Target, L-rhamnose mutarotase from Oceanobacillus iheyensis: MKRKGFIMTVYPDKHDEYEKRHNEIWPEMVAELKKHGAHNYSIFLDKQTNQLFGYIEIEDEEKWSKMAETSINQKWWKFMKPVMKTNSDDSPVSTDLTEVFHMD

Starting nanobody (VHH), numbered sequentially along the chain: EVQLVESGGGLVQAGGSLRLFCAASGFTVSDYSMAWLRQAPGKRREWVALIQRDGSTYYAKSVKDRFTISRDNAKNTVSLQMNSLKPEDTAIYFCAKSIDTDDAITYSWGQGTQVTVSS

Here is the predicted structure of the unmutated complex.
């Protein structure tokens, strides 16, 4: 499994709505994430900076890279657009992080 | 008119089994993702099981390997087999049909059927 970390940004007045939408995540979205090899997906919010710290484990990078092309993922991106910073294609504005420490 | 009518709920002892049924009218169940949700007192409604159009099934972690969702296209029904029931499975269970819009997937559900698991 590969570990990936990334940072996204939630709008300052949308913290609760961001959390609510993930608590009510579509079962189809969960199914698609699992189909594309996702495991142990967590998102942490820093309420002071509005930063979202994502952590995910993936089975395979090529398999995972196809997740973005799925209709369910693109619909989820559009659904989440009102609560977070997004690019013109509705994808979250995201910064990939470098892993600097890991302990089993 | 789209209708979902759940049945099969009742009182059962822990470790027992129940089978829930969902009779659908106004649409064909195989044309949609169908799901079972549940709501315990004081808790938010949570997803339990999903059957997609292609027949693929998915389950919440809390019920995996104990519950089985299935559909009968000839009878236009969806069912939920619940085995090894626990007191924490006590809830109102809802059958749900996906509503797929440009912006979201939401669900329309029936009135629900009560499942009570005694210790």

All structures and binding outcomes below were predicted by computation, and none was measured.

## Design 1

Ala104→Ile + Ile105→Leu, in the binder's CDR3, came out behind the starting sequence in the prediction. Ala104 had rested against target Trp26 and Phe79. Ile105 had nestled among target Trp26, Glu28, Ile72 and Lys75, with its backbone hydrogen-bonded to Trp26. The variant could not be placed reliably on the target. Both swaps kept hydrophobic side chains, which suggested a problem of size or shape, though neither could be blamed alone. The starting nanobody remained the parent sequence.

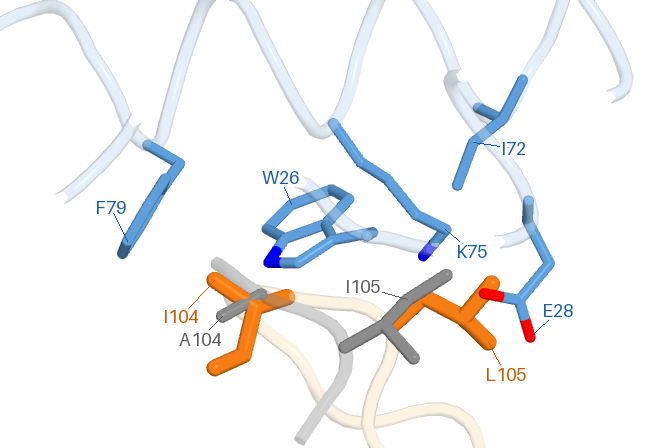
Ala104→Ile + Ile105→Leu, with old side chains in gray, new ones in orange, and target Trp26, Glu28, Ile72, Lys75 and Phe79 in blue. Throughout, dashed lines are the polar contacts of just the one model drawn; the description keeps to bonds found in a majority of the models.

## Design 2

With Tyr58→Trp + Tyr107→Arg, the prediction was about level with the parent sequence, and neither swap was kept. In CDR2, Tyr58 had touched target Ala31, while Tyr107 in CDR3 had lain against target Pro27 and Glu28 and hydrogen-bonded to the latter. An arginine could in principle pair with that glutamate, but the modelled complex was too uncertain to show whether it did.

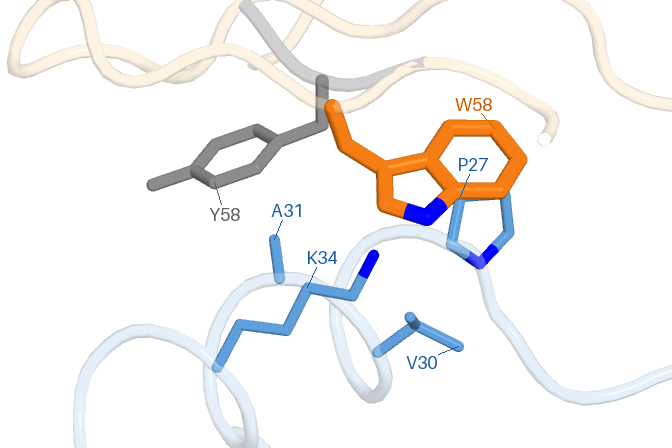
Tyr58→Trp beside target Pro27, Val30, Ala31 and Lys34.

## Design 3

The CDR2 swap Leu50→Phe came out ahead in the prediction. Like the leucine, the phenylalanine sat against target Pro27 and Glu28, and its flat ring may have covered this helical surface better, as aromatic rings often stack well on proline.

Elsewhere, binder Trp47 gained a hydrogen bond to the backbone of target Ile25, binder Gln52 gained one to target Lys35, and binder Tyr58 reached target Lys34. Binder Tyr107 lost its packing against Glu28 but kept the hydrogen bond. This design became the parent sequence.

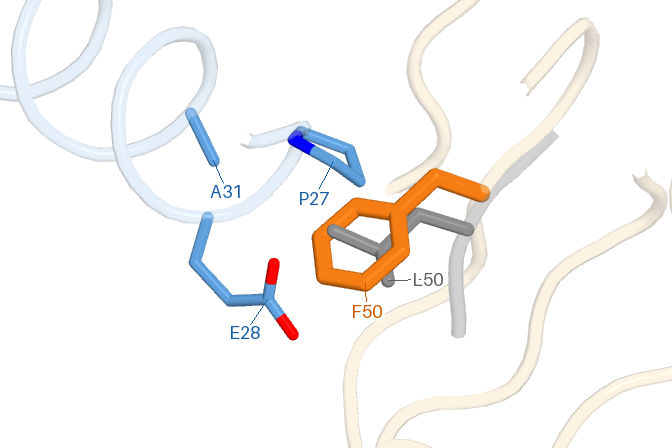
Leu50→Phe with target Pro27, Glu28 and Ala31.

## Design 4

Asp103→Glu in CDR3 left the prediction essentially unchanged and was not carried forward. The aspartate had formed a salt bridge with target Lys78, whereas the longer glutamate only grazed target Trp26 and Phe79. Binder Tyr58 gained contact with target Lys35, and binder Trp47 lost its hydrogen bond to Ile25. The bridge to Lys78 therefore appeared dispensable in this background.

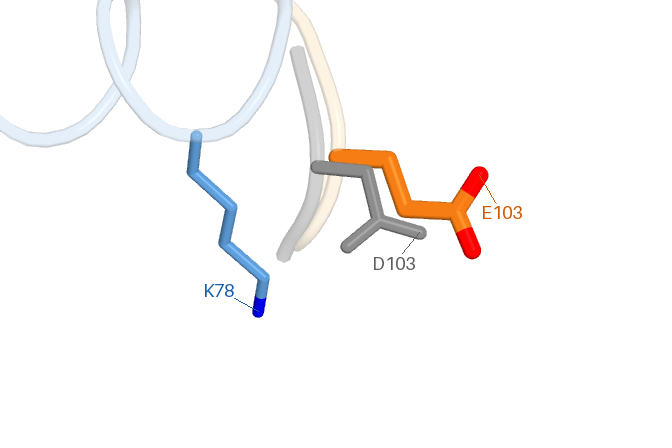
Asp103→Glu and target Lys78.

## Design 5

Gln52→Leu + Ala104→Pro fell far behind the parent sequence in the prediction. Gln52 in CDR2 had hydrogen-bonded to target Lys35, and Ala104 had contacted target Trp26 and Phe79. No dependable arrangement emerged for the variant. A leucine side chain cannot make that hydrogen bond, and proline restricts the backbone and might have distorted CDR3, so either swap or both could have been responsible.

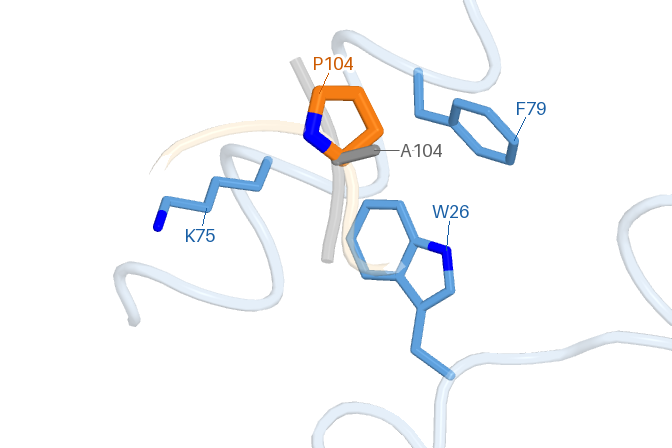
Ala104→Pro near target Trp26, Lys75 and Phe79.

## Design 6

The prediction put Ile105→His behind the parent sequence. Histidine kept the contacts with target Trp26, Glu28 and Ile72 and added a hydrogen bond to Glu28, but it no longer reached Lys75. Its binder neighbour Ala104 also lost contact with Trp26. The new polar bond apparently did not make up for the fit of a branched aliphatic side chain in this partly hydrophobic site.

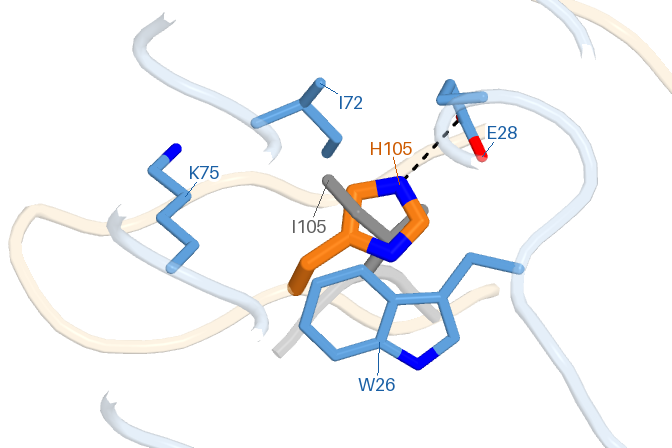
Ile105→His among target Trp26, Glu28, Ile72 and Lys75.

## Design 7

Ile105→Tyr, at the same CDR3 position, came out far behind in the prediction. Isoleucine had fitted among target Trp26, Glu28, Ile72 and Lys75, but the tyrosine variant had no trustworthy placement. Its long, rigid ring may have been too large for the space between these residues.

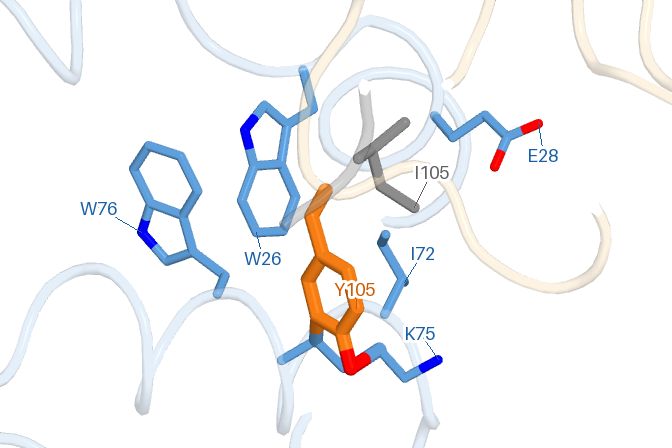
Ile105→Tyr with target Trp26, Glu28, Ile72, Lys75 and Trp76.

## Design 8

Ala104→Gln roughly tied with the parent sequence in the prediction and was not adopted. Glutamine lay against target Trp26 and Phe79 as alanine had, so there seemed to be room for a longer, polar side chain. Binder Asp103 lost its salt bridge to target Lys78, and binder Tyr107 its hydrogen bond to target Glu28, at no evident net cost.

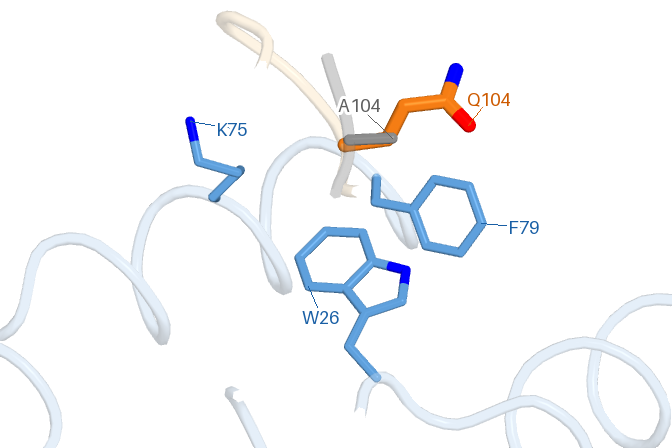
Ala104→Gln beside target Trp26, Lys75 and Phe79.

## Design 9

The design carrying Ala104→Leu came out slightly behind in the prediction. Leucine met the same target residues, Trp26 and Phe79, but other contacts shifted. Binder Tyr58 moved from target Lys34 to Lys35, where it also formed a hydrogen bond, and the backbone of binder Tyr59 bonded to Lys34. Binder Trp47 lost its bond to target Ile25, and binder Asp103 its bridge to target Lys78. The extra hydrophobic bulk may have nudged the binder without improving its fit.

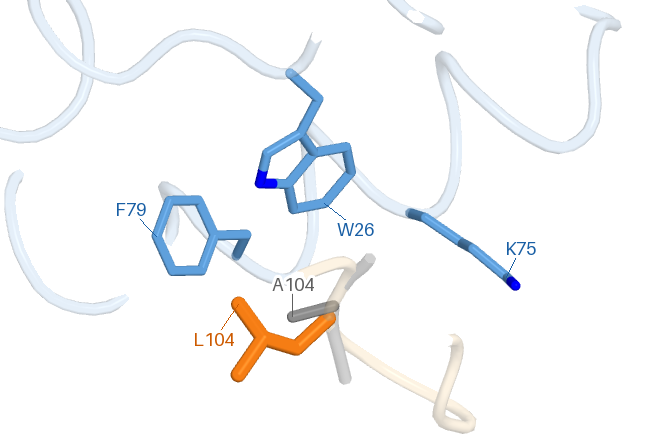
Ala104→Leu near target Trp26, Lys75 and Phe79.

## Design 10

Swapping Ile105→Arg left the design far behind in the prediction. The isoleucine's contacts with target Trp26, Glu28, Ile72 and Lys75 gave way to a complex too uncertain to interpret. Although Glu28 offered an opposite charge, a long cationic side chain was probably ill suited to the nonpolar Trp26 and Ile72 and the positive Lys75.

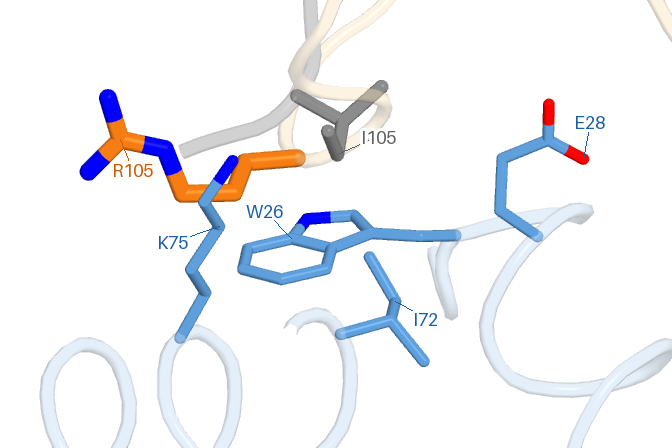
Ile105→Arg among target Trp26, Glu28, Ile72 and Lys75.

## Design 11

Ala104→Asp came out about even in the prediction, and the parent sequence was retained. Where alanine had leaned on target Trp26 and Phe79, aspartate only brushed Trp26 and Lys75 and formed no salt bridge with the lysine. This suggested that close packing at binder position 104 contributed little.

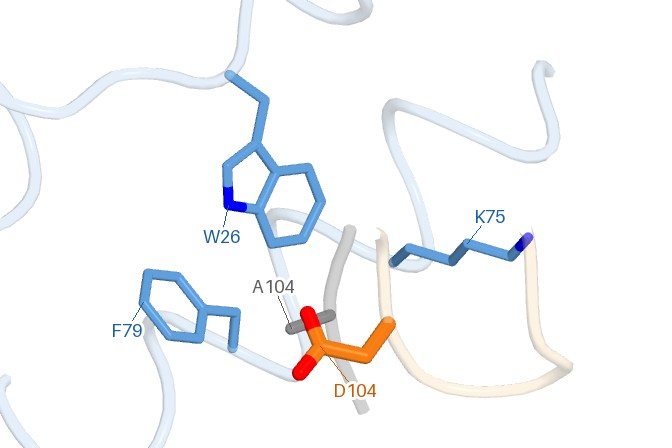
Ala104→Asp with target Trp26, Lys75 and Phe79.

## Design 12

Together, Ala104→Gln + Tyr107→Phe came out ahead in the prediction. Gln104 preserved the contacts with target Trp26 and Phe79. Phe107 stayed against target Pro27 but, lacking a hydroxyl, gave up the hydrogen bond to Glu28.

Because Ala104→Gln alone had made little difference to the same parent in design 8, the gain pointed to Tyr107→Phe, at least alongside Gln104. The contacts did not explain it, although the hydroxyl may have cost more in lost hydration than its bond returned. Both swaps entered the parent sequence.

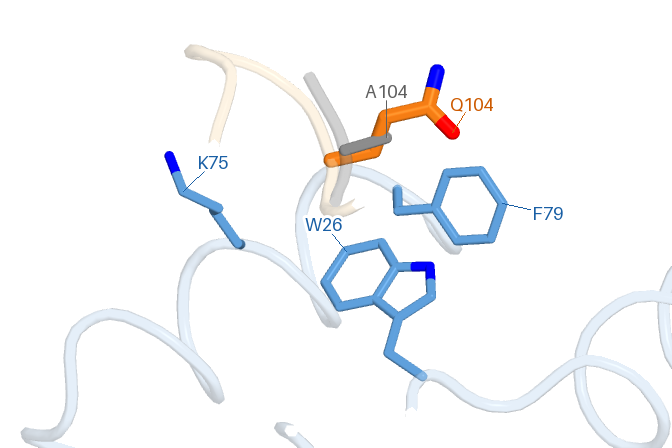
Ala104→Gln alongside target Trp26, Lys75 and Phe79.

## Design 13

Gln104→Gly edged slightly ahead in the prediction. Glutamine had covered part of target Trp26 and Phe79, whereas glycine made only marginal contact with Trp26 and Lys75. Target Lys75 also lost a hydrogen bond to the backbone of binder Asp102 and its contact with binder Ile105. These losses did not account for the small gain, which may have come from glycine letting the loop relax. Gly104 joined Phe50 and Phe107 in the parent sequence.

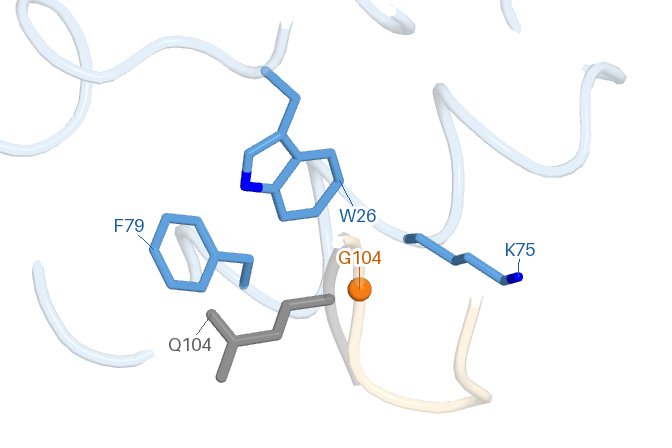
Gln104→Gly near target Trp26, Lys75 and Phe79.

## Design 14

Phe50→Leu + Asp103→Glu dropped far behind the parent sequence in the prediction. Leu50 still met target Pro27 and Glu28, while Glu103 gave up the salt bridge to Lys78 and scarcely reached Trp26. Binder Asp54 also lost its salt bridge to target Lys35, and binder Ser98 its hydrogen bond to target Glu28. Designs 3 and 4 made removal of the phenylalanine the likelier cause, but the swaps were not separated in this background.

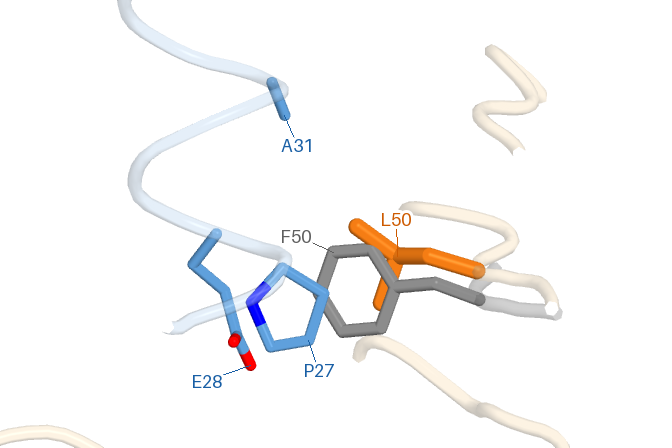
Phe50→Leu beside target Pro27, Glu28 and Ala31.

## Overall result

Design 13 was the best, coming out far ahead of the starting nanobody in the prediction. It carried Leu50→Phe + Ala104→Gly + Tyr107→Phe, and its interface was modelled with moderate confidence.

Final sequence: EVQLVESGGGLVQAGGSLRLFCAASGFTVSDYSMAWLRQAPGKRREWVAFIQRDGSTYYAKSVKDRFTISRDNAKNTVSLQMNSLKPEDTAIYFCAKSIDTDDGITFSWGQGTQVTVSS

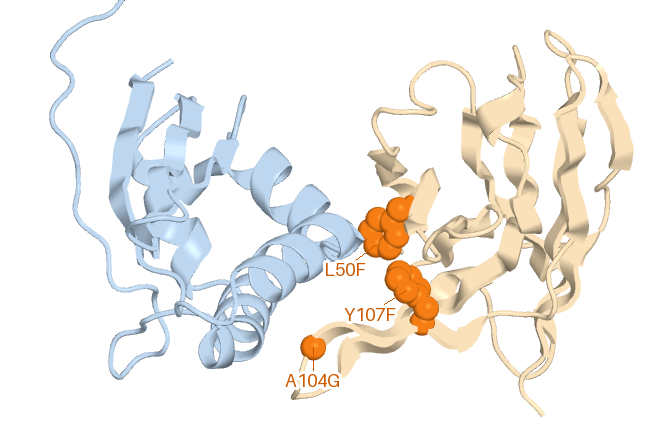
The whole final complex, with the target in pale blue, the binder in pale orange and the side chains that differ from the start as orange spheres.

The predictions favored aromatic binder residues around target Pro27: phenylalanine over leucine at position 50, phenylalanine over tyrosine at 107, and the unchanged framework Trp47. At 105 they favored isoleucine, set against target Trp26, Glu28 and Ile72. Position 104 needed no side chain, since alanine, glutamine and aspartate fared alike and glycine was slightly ahead of glutamine.

Around this core, binder Asp54, Asp100 and Asp103 paired with target Lys35, Lys75 and Lys78, respectively, and binder Arg44 with target Glu24. Binder Gln52, Ser98 and Thr101 supplied hydrogen bonds, and Tyr58 covered target Ala31 and Lys34. Of these, only Asp103 was varied alone, with little effect, so the individual worth of the others remained untested.

The predictions disfavored histidine and especially tyrosine or arginine at 105 and, mildly, leucine at 104. They also went against the pairs Ala104→Ile + Ile105→Leu, Gln52→Leu + Ala104→Pro and Phe50→Leu + Asp103→Glu. Overall, they favored well-fitted nonpolar side chains at binder positions 50, 105 and 107, covering the target from Trp26 to Glu28.